# Substitutions in a minibinder against a Flavobacteriales oxidoreductase

The surface this binder covers is one helix of the target, with neighbouring loops and strand edges, where acidic side chains lie among hydrophobic ones. The target is an NADPH-dependent oxidoreductase from a Flavobacteriales bacterium, and the binder is a helical protein of 72 residues. All structures and binding outcomes here are computed, not measured.

Target sequence: MRIVAKRILAIGTTNQRISINKQLVDFASSLLNESESERIDMIPYDLPIFSADRHDEEGVPEQVIGFRGIMSEYDGFIVSLAEHNGSYTAVFKNLIDWISVLEGKVWQQKPVLLLSTSPGPRGACTVLGIAENYFPHMGARVTGSFSLASFHEHFDEKEGITDNEKLTELKEKIAEFESAVLGS

Starting binder: QEPLTLKEAMKKLMVEIFAIVIRMGNNPELKKELREKLAELREMLKSGTPEDQNRPNAQYLLSEEFEEYIDN

The predicted pose of the binder on its target:
Amino acid sequence: MRIVAKRILAIGTTNQRISINKQLVDFASSLLNESESERIDMIPYDLPIFSADRHDEEGVPEQVIGFRGIMSEYDGFIVSLAEHNGSYTAVFKNLIDWISVLEGKVWQQKPVLLLSTSPGPRGACTVLGIAENYFPHMGARVTGSFSLASFHEHFDEKEGITDNEKLTELKEKIAEFESAVLGS
Amino acid sequence: QEPLTLKEAMKKLMVEIFAIVIRMGNNPELKKELREKLAELREMLKSGTPEDQNRPNAQYLLSEEFEEYIDN
Repeated sequence: MRIVAKRILAIGTTNQRISINKQLVDFASSLLNESESERIDMIPYDLPIFSADRHDEEGVPEQVIGFRGIMSEYDGFIVSLAEHNGSYTAVFKNLIDWISVLEGKVWQQKPVLLLSTSPGPRGACTVLGIAENYFPHMGARVTGSFSLASFHEHFDEKEGITDNEKLTELKEKIAEFESAVLGS
Repeated sequence: QEPLTLKEAMKKLMVEIFAIVIRMGNNPELKKELREKLAELREMLKSGTPEDQNRPNAQYLLSEEFEEYIDN
């Protein structure tokens, strides 16, 4: 009898093709030892801006239903938060607003590892803090968080994180996250 | 049991299409599956009402703009 590997969905929370958040989440996912991961792109075209009127008149867009269906196939999430104006990106916030009207909690009571990064010295710490405080209310079992400030100074496209202390930190966060997924 | 209405079948198919779009990246097997489902959507719309044909997501998925997106 074969044990089926746990599946992890990695999300870069931006709709840009090239993104430091996509690079960070891909690297973090490569550190998983016993589970498999897949990264998805955010919706590649405009999702209508959420409004109660649009929801009442048109229902939930098929993109949102499709995304939530994908999320349900996974046992845990690794989410790299981009920070726009001290908060989530508009594309990510809009997606979450739409998913929240569907039955059930957005993160389905599953483990979530939160990441953030920025080119500058703040490491997107403001949006990371917002997410740490609120994701549990959206059904996330937040297992930890990790921030990489000054991305271009500490991250190499081929080698990943080049700061040894930050690399050790991320490995510990990944181990804690994977333990939570496997114990689920 | 009862077959889905055209509207229900089309919505279900479009949900499946978007799930592939979100996941496919450059995966050639997923792009092939996507094109098969788009052909199915096109066939469904031949028997649809003007309201069905005017749904923004159906118009987008069958547009030249989306075809170019798949190819790139």

Each variant is made from, and compared with, the best design so far, called the template. Substitutions are always in the binder.

## 1. Position 57

What does changing asparagine 57 to serine do in helix 4? Computed binding goes down. Serine, like asparagine, hydrogen-bonds to the target's Glu62 and Gln63, and it also reaches the Glu62 backbone. Binder Lys11 loses its hydrogen bond to target Val60, but other contacts form, leaving no clear explanation.

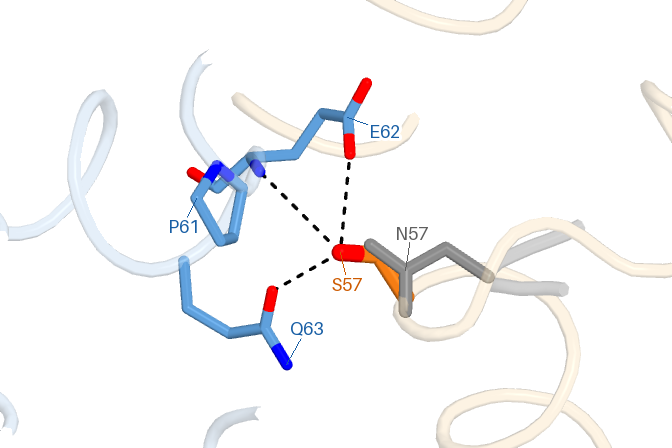
Asparagine 57 to serine near target Pro61, Glu62 and Gln63, with the old side chain gray, the new one orange and target residues blue. The close-ups each come from a single predicted structure, whose polar contacts are dashed; the description keeps to bonds found in a majority of the models.

## 2. Position 57

How does asparagine 57 to tyrosine fare? The modelled interface deteriorates sharply, and the binder can no longer be placed reliably. The ring is probably too bulky for the spot where asparagine bonds to target Glu62 and Gln63.

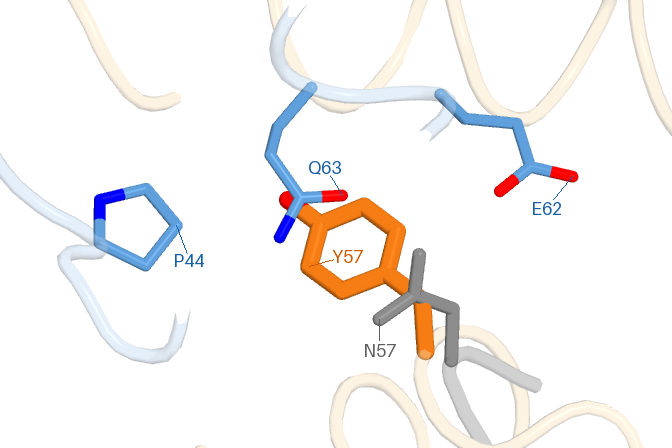
Asparagine 57 to tyrosine near target Pro44, Glu62 and Gln63.

## 3. Position 19

What follows from alanine 19 to lysine, in helix 1? The variant outperforms the template in silico and replaces it. Alanine touches only the target's Ile70, whereas lysine lies against Gly66 too, and binder Arg23 now meets Ile70. The longer side chain probably helps by covering more of the target helix.

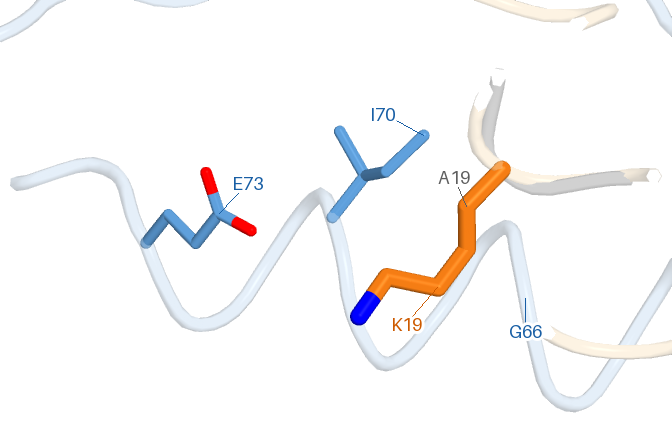
Alanine 19 to lysine near target Gly66, Ile70 and Glu73.

## 4. Positions 11, 19 and 60

What happens with lysine 11 to tyrosine, lysine 19 to phenylalanine and tyrosine 60 to glutamate together? Computed binding drops steeply, with no dependable pose. The substitutions remove a salt bridge partner for target Glu62, a flexible chain over Gly66 and Ile70, and a ring against Tyr45. Their effects cannot be separated.

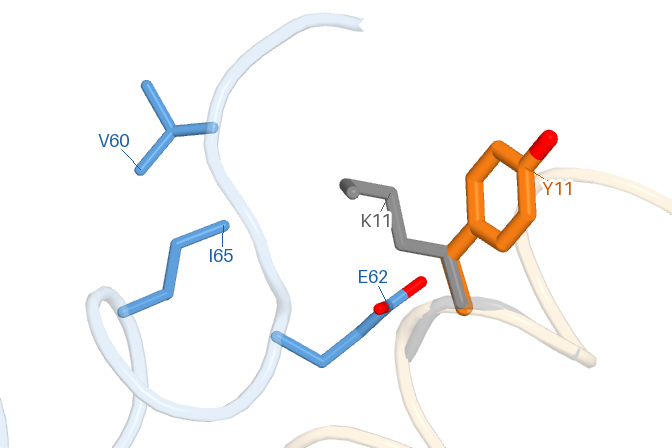
Lysine 11 to tyrosine near target Val60, Glu62 and Ile65, with the variant laid onto the template's pose.

## 5. Position 22

What is the effect of isoleucine 22 to glycine, in the loop after helix 1? The modelled interface improves greatly, and this becomes the template. Isoleucine rests against target Ile40, Ile43, Phe67 and Ile70. Glycine gives that up, but its backbone hydrogen-bonds to the target's Asp41 backbone and to Tyr45. Binder Phe18 gains a backbone bond to Tyr45, and binder Tyr69 bonds to Asp41. Removing the side chain seems to let the main chain settle closer.

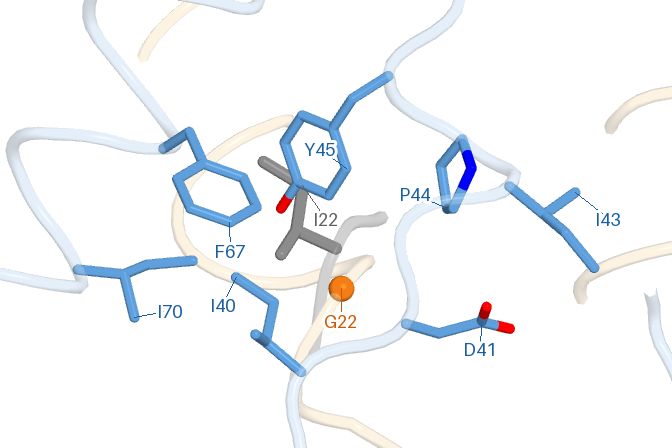
Isoleucine 22 to glycine near target Ile40, Asp41, Ile43, Tyr45, Phe67 and Ile70.

## 6. Positions 15, 19 and 22

Where do valine 15 to alanine, lysine 19 to arginine and glycine 22 to phenylalanine lead? The variant underperforms badly in silico. Arginine gains a salt bridge to target Glu73, while alanine keeps Ile65 but no longer reaches Glu62. Phenylalanine covers target Ile40, Phe67 and Ile70, but the backbone bonds to Asp41 and Tyr45 disappear. That loss is a plausible cause, though it is not tested alone.

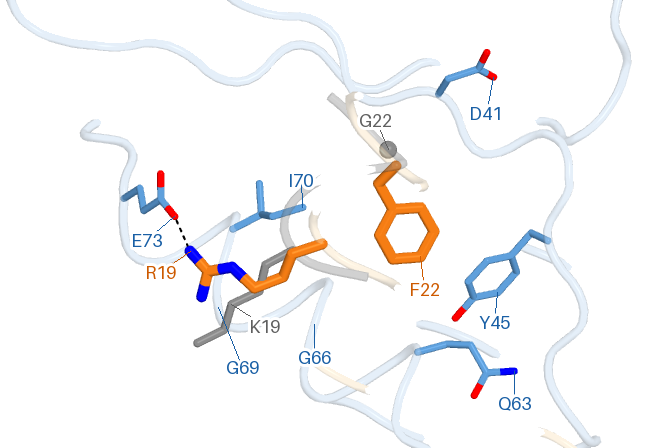
Glycine 22 to phenylalanine and lysine 19 to arginine near target Asp41, Tyr45, Ile70 and Glu73.

## 7. Position 23

What does arginine 23 to glutamate do in the same loop? Computed binding falls. Arginine, although close to the target's Arg7, forms salt bridges with Glu38 and Glu73. Glutamate loses both and puts a like charge beside Glu73, and binder Gly22 lets go of target Asp41. A new bridge from binder Lys19 to Glu73 apparently cannot compensate.

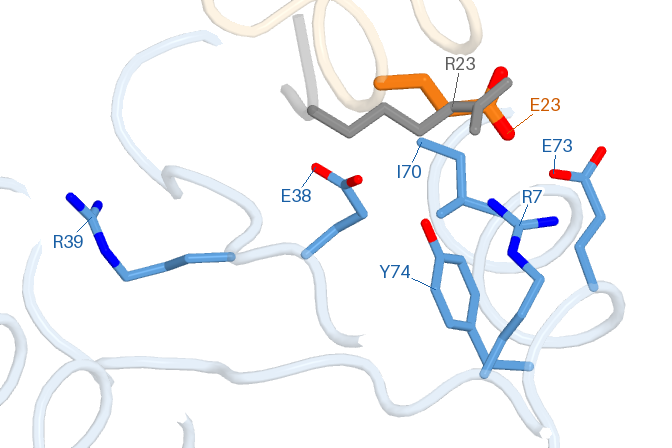
Arginine 23 to glutamate near target Arg7, Glu38, Ile70 and Glu73.

## 8. Position 18

How does phenylalanine 18 to histidine affect helix 1's fit? The modelled interface deteriorates markedly. Histidine keeps the same target neighbours, Tyr45, Glu62 and Gln63, although binder Lys11 loses its salt bridge to Glu62. The contacts explain little of so large a drop; a smaller, more polar ring may fill this spot poorly.

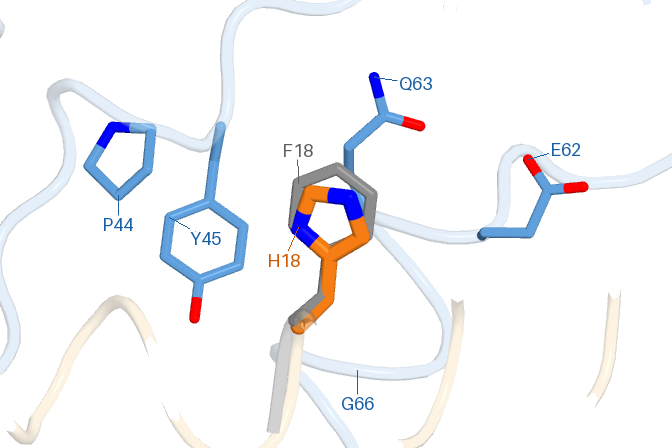
Phenylalanine 18 to histidine near target Tyr45, Glu62 and Gln63.

## 9. Positions 57, 70 and 72

What comes of combining asparagine 57 to serine, isoleucine 70 to leucine and asparagine 72 to glutamine? Computed binding goes up, and all three pass into the template. Serine bonds to target Gln63 and to both the side chain and backbone of Glu62. Binder Leu70 makes no lasting contact, and binder Gln72 only grazes target Arg17. Elsewhere, binder Lys19 bridges to target Glu73, and binder Arg55 bonds to the target's Glu58 backbone. Serine alone underperformed on an earlier template, so no single substitution can take the credit.

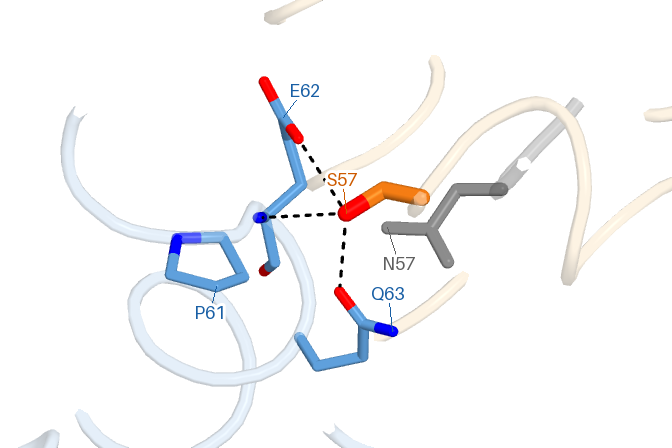
Asparagine 57 to serine near target Pro61, Glu62 and Gln63.

## 10. Positions 14, 18 and 55

How do methionine 14 to histidine, phenylalanine 18 to tyrosine and arginine 55 to histidine perform together? They fall far short of the template in silico. Positions 14 and 18 keep their contacts, but His55 only brushes target Glu62, where arginine forms a salt bridge. Binder Lys11 and Lys19 lose their bridges too. Weaker charge pairing may contribute, but the blame cannot be apportioned.

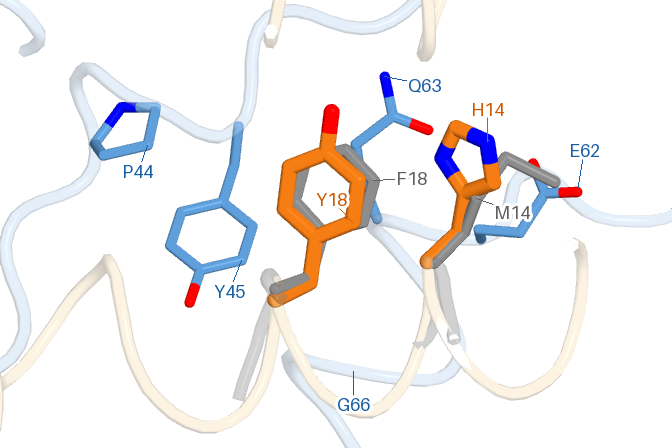
Phenylalanine 18 to tyrosine and methionine 14 to histidine near target Tyr45, Glu62 and Gln63.

## 11. Position 55

What about arginine 55 to aspartate, in the loop before helix 4? The modelled interface deteriorates. Arginine pairs with target Glu62 and hydrogen-bonds to the backbones of Glu58 and Val60. Aspartate does neither and probably repels Glu62, whose backbone also loses its bond to binder Ser57.

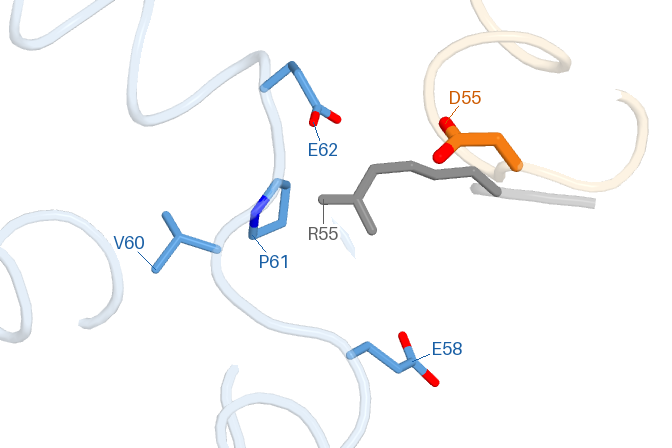
Arginine 55 to aspartate near target Glu58, Val60 and Glu62.

## 12. Position 18

What results from phenylalanine 18 to tryptophan? Computed binding goes down a long way. The larger ring adds target Pro44 to its contacts, but binder Lys11 loses its bridge to Glu62, and binder Gly22 and Arg23 lose hydrogen bonds to target Asp41 and Tyr74. Taken with the histidine result, this suggests a site closely matched to phenylalanine in size and character.

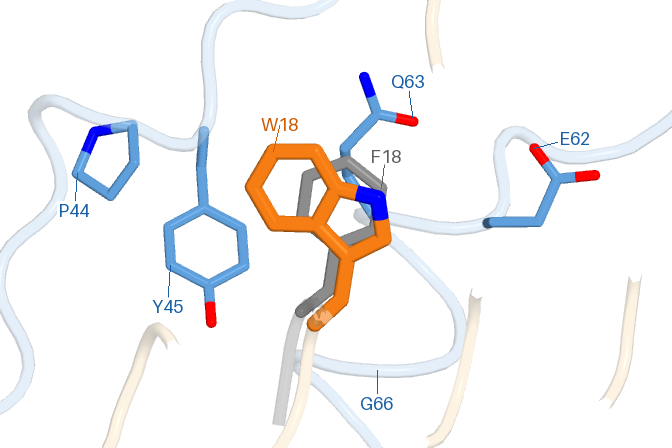
Phenylalanine 18 to tryptophan near target Pro44, Tyr45, Glu62 and Gln63.

## 13. Position 57

What does serine 57 to threonine change? The variant underperforms in silico. Threonine keeps a hydroxyl group, yet serine's hydrogen bonds to target Glu62 and Gln63 give way to only faint contact. The added methyl may prevent a suitable orientation. Binder Lys19 and Arg23 also each lose a salt bridge.

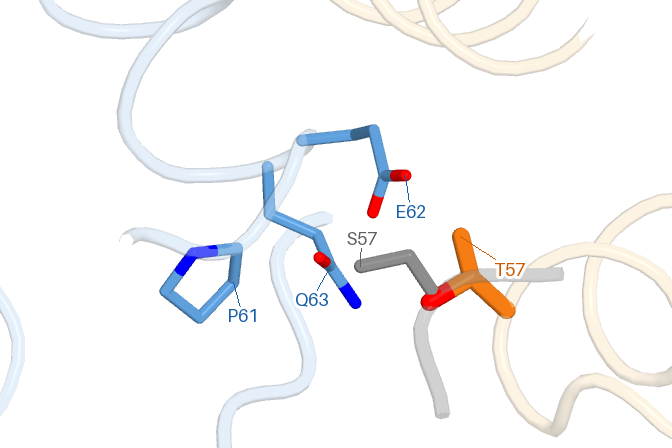
Serine 57 to threonine near target Pro61, Glu62 and Gln63.

## 14. Position 11

How does the binder respond to lysine 11 to phenylalanine, in helix 1? Computed binding plunges. The salt bridge to target Glu62 is gone, and the binder adopts another pose, with the ring against target Arg7, Glu73 and Tyr74. Lysine's charge probably helps hold the original orientation.

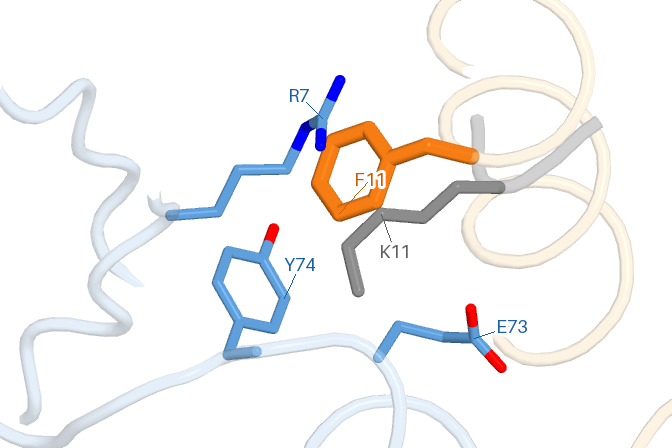
Lysine 11 to phenylalanine near target Arg7, Glu73 and Tyr74, with the template laid onto the variant's pose.

## 15. Position 60

What is the outcome of tyrosine 60 to arginine, in helix 4? Computed binding is essentially unchanged, and tyrosine stays. Tyrosine lies against target Pro44 and Asp46 and bonds to the Pro44 backbone. Arginine keeps the Asp46 contact and bonds to the Ile43 backbone instead, apparently an even exchange.

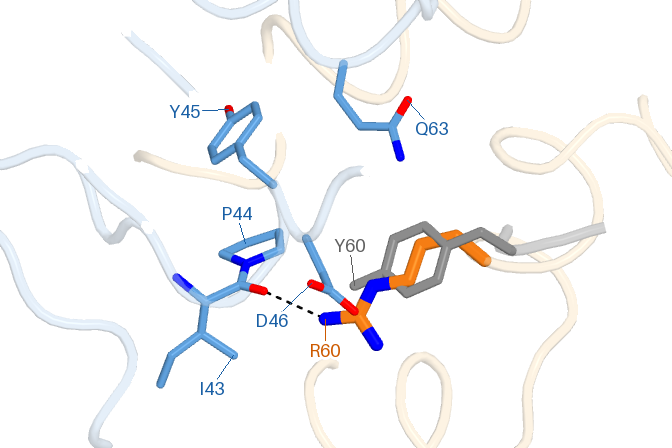
Tyrosine 60 to arginine near target Ile43, Pro44 and Asp46.

## 16. Positions 15, 18 and 55

What do valine 15 to threonine, phenylalanine 18 to serine and arginine 55 to serine do jointly? The modelled interface deteriorates severely, leaving the binder's placement uncertain. Small polar groups replace hydrophobic contacts with target Ile65 and Tyr45 and a salt bridge to Glu62. Any of these losses could contribute.

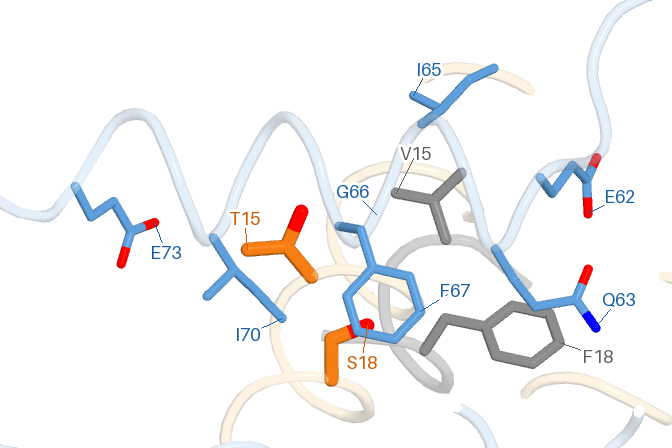
Phenylalanine 18 to serine and valine 15 to threonine near target Glu62, Gln63, Ile65 and Ile70.

## What this target wants

The best design is variant 9, carrying Lys19, Gly22, Ser57, Leu70 and Gln72. It far outperforms the starting binder in silico, and its interface is predicted with confidence.

Final binder: QEPLTLKEAMKKLMVEIFKIVGRMGNNPELKKELREKLAELREMLKSGTPEDQNRPSAQYLLSEEFEEYLDQ

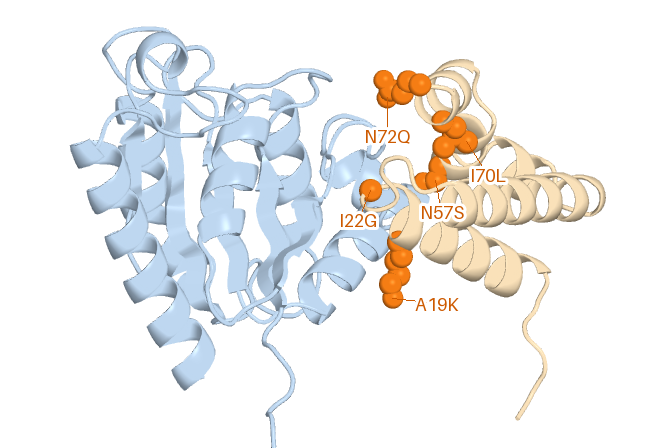
The final complex, with the target pale blue, the binder pale orange and side chains that differ from the start as orange spheres.

The predictions favor positive charge facing the target's glutamates: binder Lys11 and Arg55 at Glu62, Lys19 at Glu73, and Arg23 between Glu38 and Glu73. They favor phenylalanine at binder position 18, against target Tyr45, Glu62 and Gln63, and glycine at 22, where the backbone can bond to target Asp41 and Tyr45. Position 57 suits a compact hydrogen-bonding residue, asparagine or serine depending on context, while 60 accepts tyrosine or arginine. Binder Met14 and Val15 add packing but are never varied alone.

The predictions disfavor acids at binder positions 23 and 55, aromatics at 11, histidine or tryptophan at 18, bulky side chains at 22, and threonine or tyrosine at 57.